# Side chain swaps in a nanobody against a DUF6471 protein

The starting design is a 126-residue nanobody that rests its CDR3 loop, part of CDR2 and several framework aromatics against a largely helical patch of its target, a DUF6471 domain-containing protein from Gammaproteobacteria.

Target sequence: MKFFDSPTMRETIHRLLRSQMALKGVDYNSLSQRLAMLGVAQTATNLRSKVNHGTLGAQLFIYIQFALGIDDLELDGIKAIYQDVENDLKLQAADDISRSAATVEEQLLTTNPPQNS

Starting nanobody: DVQLVESGGGLVQAGGSLRVSCAASGRGVSRLNMGWFRQAPGKEREFVAAIKWRGDSTYYADSVKGRFTISRDSAKNTVYLQMNSLKPEDTAVYYCAAQDPRKLLDYLGTPLKIYWGQGTQVTVSS

Here is the predicted structure of the unmutated complex.
Amino acid sequence: MKFFDSPTMRETIHRLLRSQMALKGVDYNSLSQRLAMLGVAQTATNLRSKVNHGTLGAQLFIYIQFALGIDDLELDGIKAIYQDVENDLKLQAADDISRSAATVEEQLLTTNPPQNS
Amino acid sequence: DVQLVESGGGLVQAGGSLRVSCAASGRGVSRLNMGWFRQAPGKEREFVAAIKWRGDSTYYADSVKGRFTISRDSAKNTVYLQMNSLKPEDTAVYYCAAQDPRKLLDYLGTPLKIYWGQGTQVTVSS
Repeated sequence: MKFFDSPTMRETIHRLLRSQMALKGVDYNSLSQRLAMLGVAQTATNLRSKVNHGTLGAQLFIYIQFALGIDDLELDGIKAIYQDVENDLKLQAADDISRSAATVEEQLLTTNPPQNS
Repeated sequence: DVQLVESGGGLVQAGGSLRVSCAASGRGVSRLNMGWFRQAPGKEREFVAAIKWRGDSTYYADSVKGRFTISRDSAKNTVYLQMNSLKPEDTAVYYCAAQDPRKLLDYLGTPLKIYWGQGTQVTVSS
């Protein structure tokens, strides 16, 4: 059985954790050190990769909340990030369509008598 | 308000042994997780070993497993790192580290930051 994988949720997790790290002023080296003291062995490089890709497991996610001192994990905030990610993906798709339409228009303009200036 | 003072560093030949100590003082030090990190010149500080405040759990970096032993004297609030079979690549400044795990139970949301000692130099000659 294949585990569920959502690009929207992966990006949501990425944005959530990056914003928490920024709020607390904690970089990946410091985060790695804090986790190691809890017995959670994660190099700074591995943490960066897992956070950037949104691929960390639930246990590591919770330990990161502990290490950062996050006392209030509110679903409303997570839902807001999720919605922002969805909106960004929709704008990206719309922009891709507009670029394709502009490319077709450009091609039509260039098939009339060409202007080599 | 936690203060950590390392001692016991020095020069030792490869294959030798050395014990470094870290005494903790201040409020609540009997309930600190304690450990050791090290930093060689031009390298990032890396985890070496940790012991939880109850003394029932120890953790080691793969590079030191079987050679280093962390232990704790709870009455003295002192942690020790016994380093055996030392190699030139173990040469580094060794930093004592402490972390208050009670912050996990603190409804104020205080981060689990690390308190650092000033470090003690360990040099392993070939």

Nanobody residues F37, A50, A97, Q99 and I114 gather around target M37, while nanobody L104 and L112 meet target F66. Numbering is sequential along each chain, not an antibody scheme, and residues are the nanobody's unless marked as the target's. All structures and binding changes here are computed, and none has been measured.

## L108S

Problem: L108 in CDR3 only grazes target D71. What does a small, polar serine do there?

Solution: Predicted affinity holds about level, so the starting design remains the running best. Serine grazes the same aspartate.

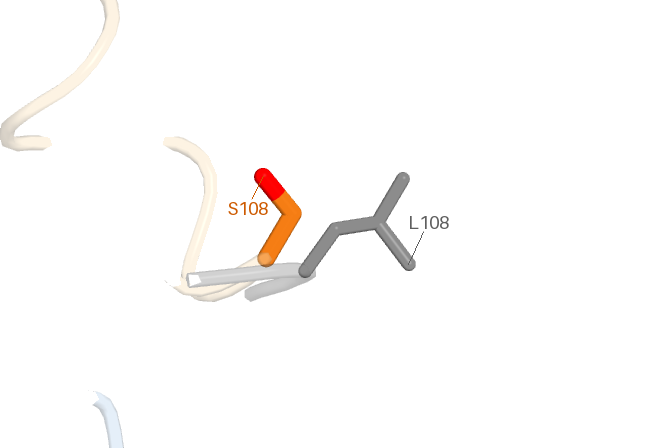
L108S, with no target residue near enough to draw; close-ups show old side chains in gray, new ones in orange and target residues in blue. Throughout, dashed lines are the polar contacts of just the one model drawn; some don't hold up in repeat predictions, and the text doesn't count them.

## G35F+G109R

Problem: G35 in CDR1 brushes target M37, and G109 in CDR3 brushes target K24, G69 and D71. What if they become phenylalanine and arginine?

Solution: Predicted binding is weaker. The mutant cannot be placed reliably on the target. Either glycine may occupy a spot too tight for a large side chain.

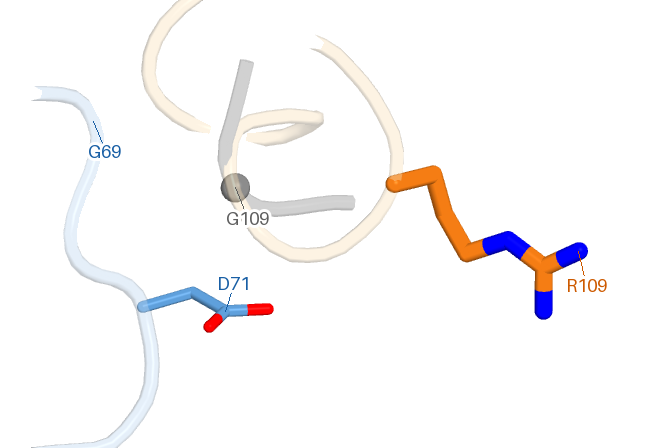
G109R overlaid on the earlier pose, with target G69 and D71.

## Q99W+T110H

Problem: In CDR3, Q99 hydrogen-bonds to the backbone of target R34 and lies against target M37 and L38, while T110 skims target G69. How do tryptophan and histidine compare?

Solution: Predicted affinity falls. No dependable binding arrangement emerges. Tryptophan may crowd the interface, though the histidine could also contribute.

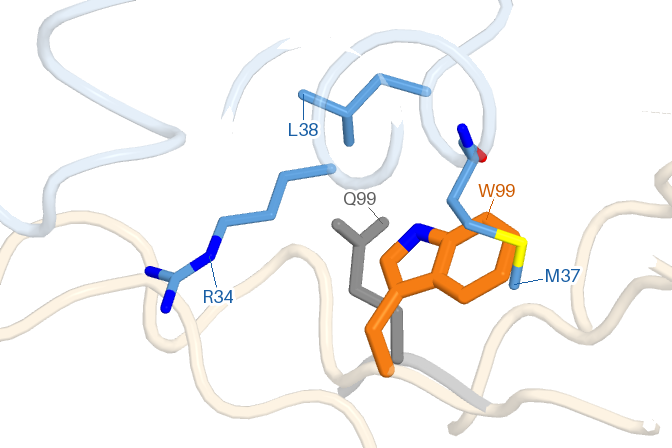
Q99W overlaid on the earlier pose, with target R34, M37 and L38.

## I114V

Problem: I114 in CDR3 leans on target Q33, R34 and M37. Does trimming it to valine matter?

Solution: Predicted binding hardly changes, and the swap is not kept. Valine retains only target R34, while K52 gains contact with target L38, perhaps offsetting the loss.

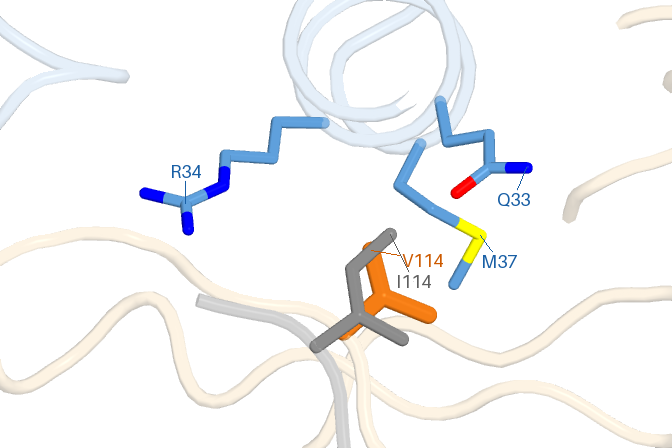
I114V beside target Q33, R34 and M37.

## P111I+L112F

Problem: In CDR3, P111 lightly touches target R34, A67, L68 and G69. L112 nestles against target L38, F66 and A67, sharing a backbone hydrogen bond with that alanine. What follows from isoleucine and phenylalanine?

Solution: The mutant has weaker predicted binding. Its placement is uncertain, so lost proline rigidity and an oversized aromatic ring are only candidate explanations.

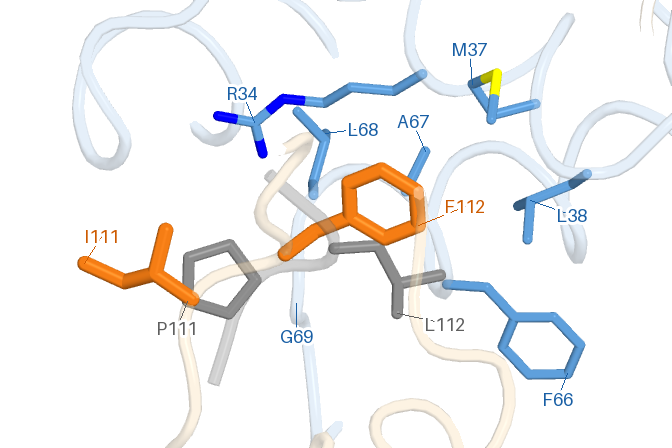
P111I+L112F among target R34, L38, F66, A67 and their neighbours.

## Q99S+L112G

Problem: Q99 meets target R34, M37 and L38, and L112 meets target L38, F66 and A67. What happens when they shrink to serine and glycine?

Solution: Predicted affinity drops. There is no trustworthy model of the complex. Glycine removes leucine's nonpolar surface and loosens the backbone, a plausible cost that cannot be separated from serine's effect.

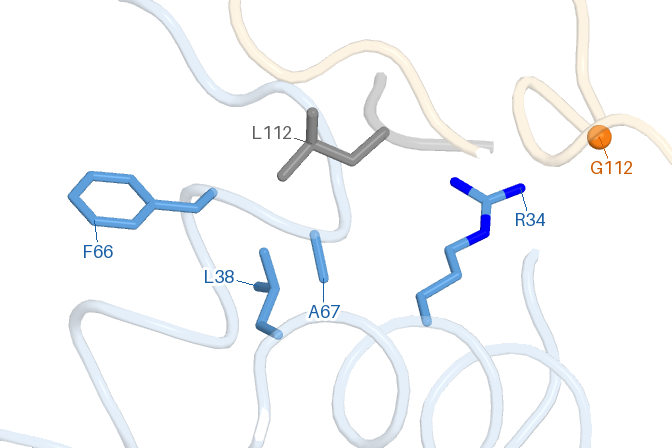
L112G overlaid on the earlier pose, with target R34, L38, F66 and A67.

## A98D+L112F

Problem: A98 in CDR3 grazes target M37, and L112 sits against target L38, F66 and A67. How do aspartate and phenylalanine fare?

Solution: Binding is predicted to be weaker. The nanobody's position is unresolved. A charge near the nonpolar methionine could be unfavorable, as could the larger ring.

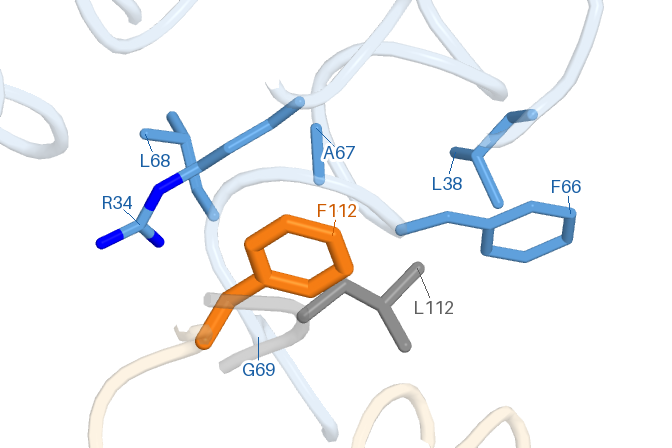
L112F with target R34, L38, F66, A67 and nearby residues.

## A97Y+L112S

Problem: A97 in CDR3 presses on target M37, and L112 on target L38, F66 and A67. What do tyrosine and serine bring?

Solution: Together they lower predicted affinity. No convincing fit appears. Tyrosine may overfill alanine's space, and serine may be too small and polar to replace leucine.

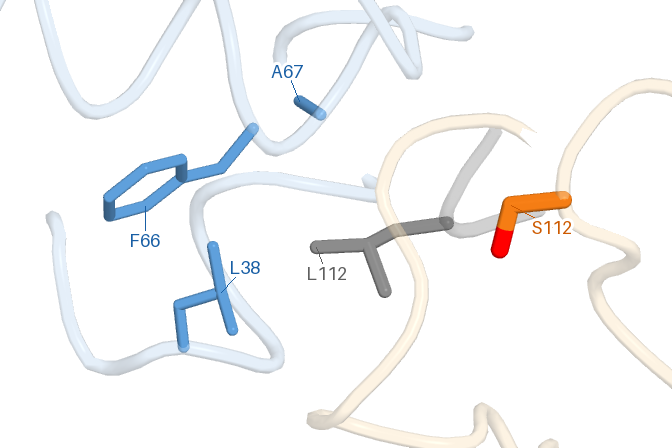
L112S overlaid on the earlier pose, with target L38, F66 and A67.

## M34V+L112V

Problem: M34 in CDR1 skims target M37, while L112 contacts target L38, F66 and A67. What if both become valine?

Solution: Predicted binding weakens. The bound arrangement is uncertain. Every mutant replacing L112 has lost ground, suggesting that leucine's shape matters, but each carries a second swap.

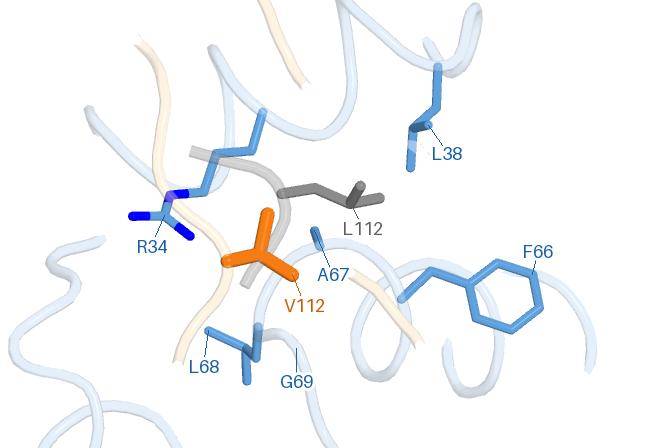
L112V facing target R34, L38, F66, A67 and their neighbours.

## A98P

Problem: A98 makes only glancing contact with target M37. What does proline alone do here?

Solution: Predicted affinity falls. The complex cannot be modelled with confidence. Proline restricts the backbone and lacks an amide hydrogen, so it may distort the base of CDR3.

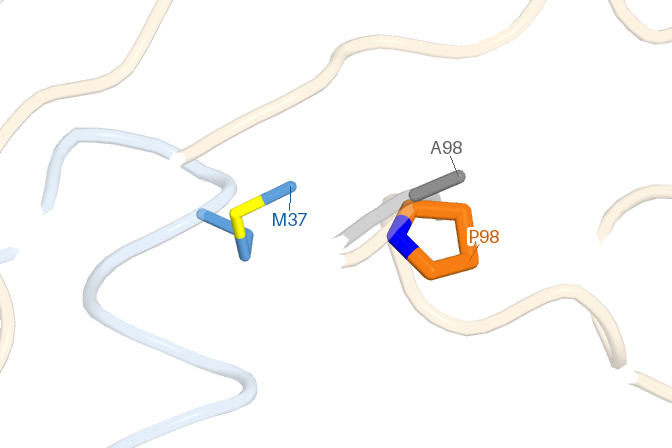
A98P overlaid on the earlier pose, with target M37.

## M34Y+T110E

Problem: M34 brushes target M37, and T110 brushes target G69. What changes with tyrosine and glutamate?

Solution: Predicted binding is much the same, leaving the starting design as the running best. Both new residues remain marginal contacts. Elsewhere, E44 gains a hydrogen bond to target N29 and K52 settles against target L38, without evident benefit.

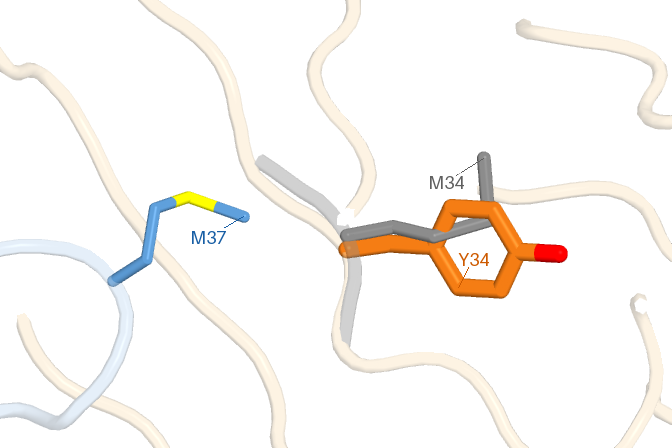
M34Y near target M37.

## K52M+Q99A

Problem: K52 in CDR2 just reaches target L38. Q99 bonds to the backbone of target R34 and contacts target M37 and L38. How do methionine and alanine compare?

Solution: Predicted affinity rises sharply, and this mutant becomes the running best. M52 lies against target L38 and G39, and A99 against target M37. N33 gains a hydrogen bond to the backbone of target M37, and P111 closes onto target V26 and R34, although L112 loses its packing with target F66 and A67.

Methionine probably suits the target's leucine better than charged lysine does, and alanine may let the loop reseat. Neither swap can be credited alone.

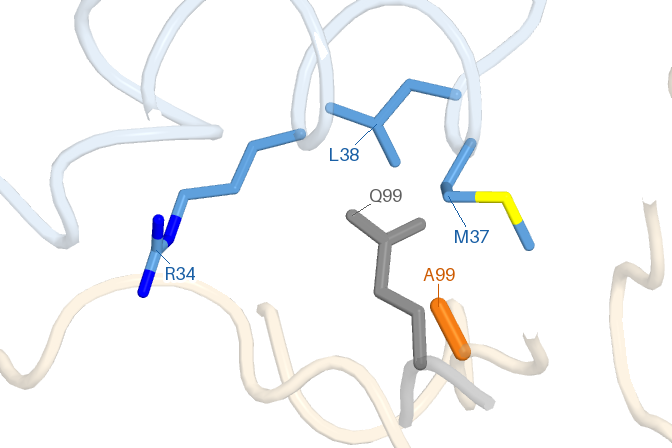
Q99A with target R34, M37 and L38.

## Y107K+P111L

Problem: Y107 in CDR3 grazes target D71, and P111 now rests against target K24, V26, R34 and L68. What comes of lysine and leucine?

Solution: Predicted binding is far weaker. K107 makes no lasting target contact. L111 keeps proline's partners, but L112 loses its backbone hydrogen bond with target A67. Proline may hold that backbone in register, though losing tyrosine could matter too.

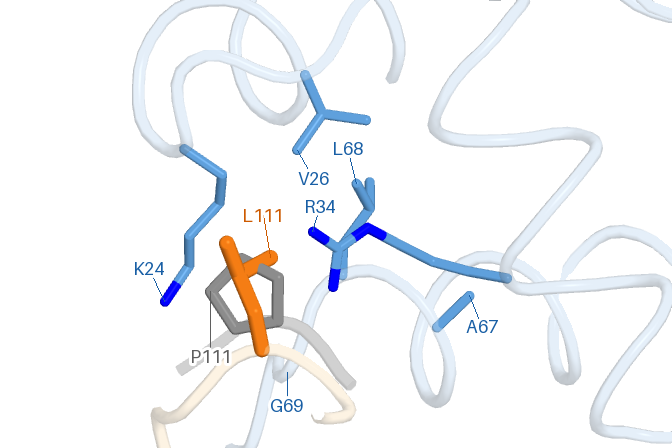
P111L among target K24, V26, R34, A67, L68 and G69.

## L108S with K52M+Q99A in place

Problem: L108 still only skims target D71. What does serine do in this background?

Solution: Predicted affinity rises, and the swap joins the running best. Serine makes the same faint contact, so contacts do not explain the gain. A swap that is neutral in one design can matter in another.

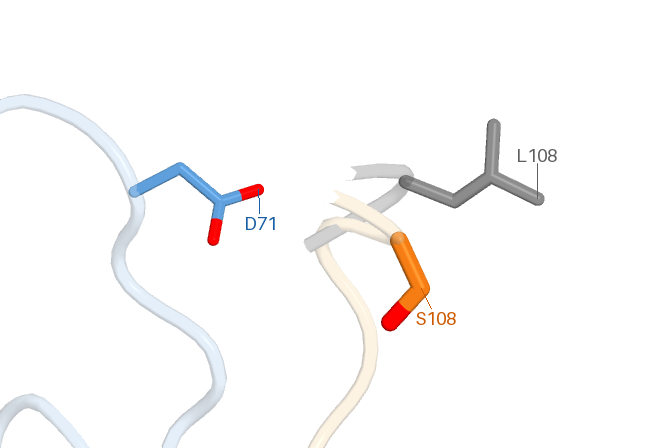
L108S beside target D71.

## T110V

Problem: T110 lightly touches target L68 and G69. What if valine replaces its hydroxyl with a methyl group?

Solution: Predicted binding is essentially unchanged, and threonine stays. Valine brushes the same residues, suggesting that the hydroxyl contributes little.

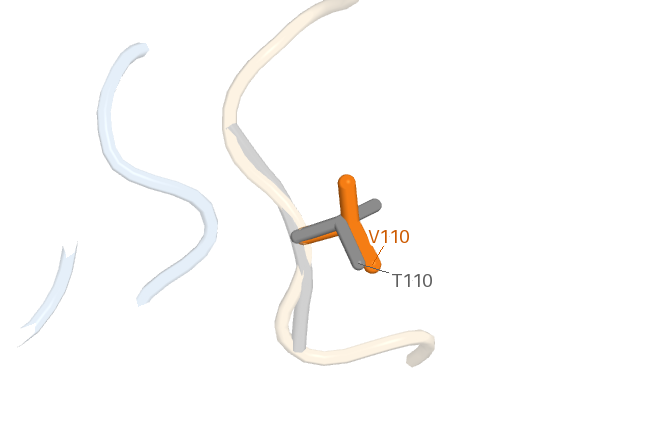
T110V, with no target residue close enough to draw.

## A99R

Problem: A99 sits against target M37. How does a long, positively charged arginine fare?

Solution: Predicted affinity falls steeply. The mutant has no reliable placement. Arginine probably crowds this spot and may be repelled by target R34.

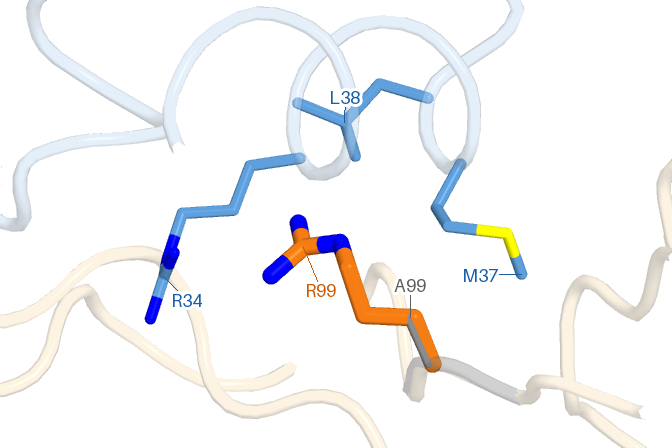
A99R overlaid on the earlier pose, with target R34, M37 and L38.

## K103S+L105F

Problem: Neither K103 nor L105 in CDR3 touches the target consistently. What happens with serine and phenylalanine?

Solution: Predicted binding is stronger, and both swaps enter the running best. Neither new residue holds a target contact, leaving the gain unexplained. An indirect effect on loop shape or charge is possible.

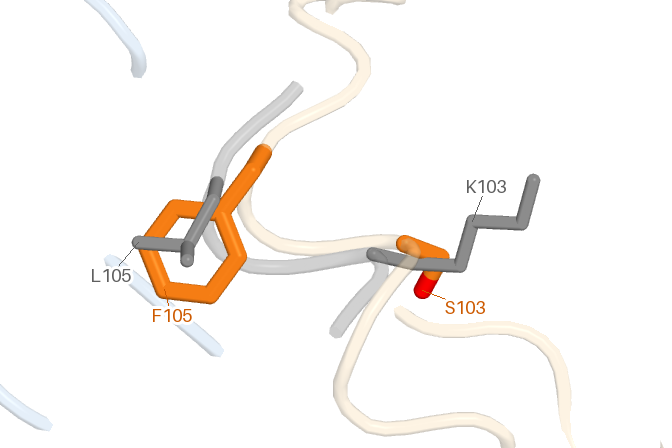
K103S+L105F, with no target residue near enough to show.

## P111S

Problem: P111 fits against target K24, V26, R34 and L68. What results from trading its ring for serine?

Solution: Predicted binding becomes much weaker, so proline stays. Serine hydrogen-bonds to target R34 and the backbone of target L68, but keeps packing only with that leucine. The new bonds apparently cannot replace proline's nonpolar surface and rigidity.

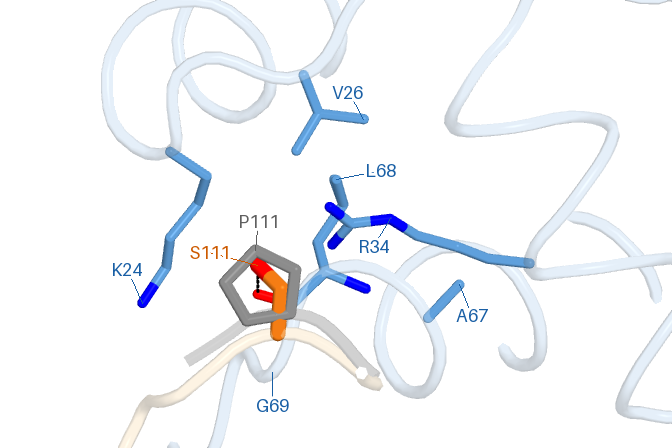
P111S with target K24, V26, R34, A67, L68 and G69.

## K52M+Q99A+K103S+L105F+L108S

The best design overall carries these five swaps. Its predicted binding is far stronger than the starting design's, and its interface is modelled with confidence.

Final nanobody: DVQLVESGGGLVQAGGSLRVSCAASGRGVSRLNMGWFRQAPGKEREFVAAIMWRGDSTYYADSVKGRFTISRDSAKNTVYLQMNSLKPEDTAVYYCAAADPRSLFDYSGTPLKIYWGQGTQVTVSS

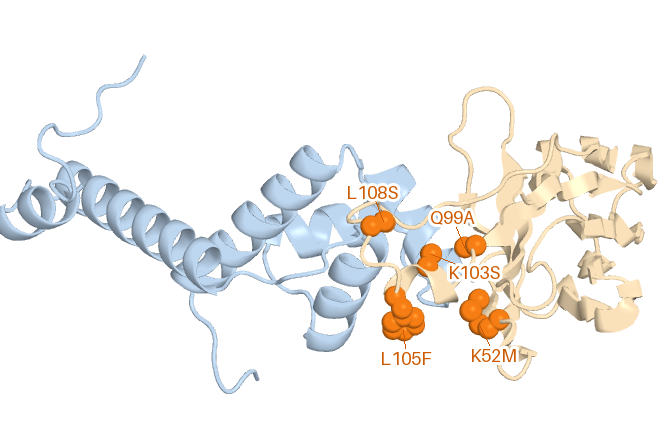
The final complex, with the target pale blue, the nanobody pale orange and the side chains of K52M+Q99A+K103S+L105F+L108S as orange spheres.

## What this target wants from a binder

The predictions favor a close, nonpolar fit around target M37 and L38. Small A97 and A99 join larger F37 and I114 around the methionine, while M52, L104 and L112 cover the leucine. Aromatic F47, Y59 and W116 meet target A36, G39 and Q33, respectively.

They also favor proline at 111, against target K24, V26, R34 and L68, and probably leucine at 112, whose backbone bonds to target R34 and A67. Further hydrogen bonds link N33 to the backbone of target M37, E44 to target N29, and the G109 backbone to target K24 and D71. S108 and the pair S103 and F105 are favored despite little or no contact.

The clearest things to avoid are proline at 98, arginine at 99 and serine at 111. Paired swaps also caution against replacing L112 or adding bulk at 35, 97, 99 or 109. In these models, extra hydrogen bonds alone do not ensure stronger predicted binding.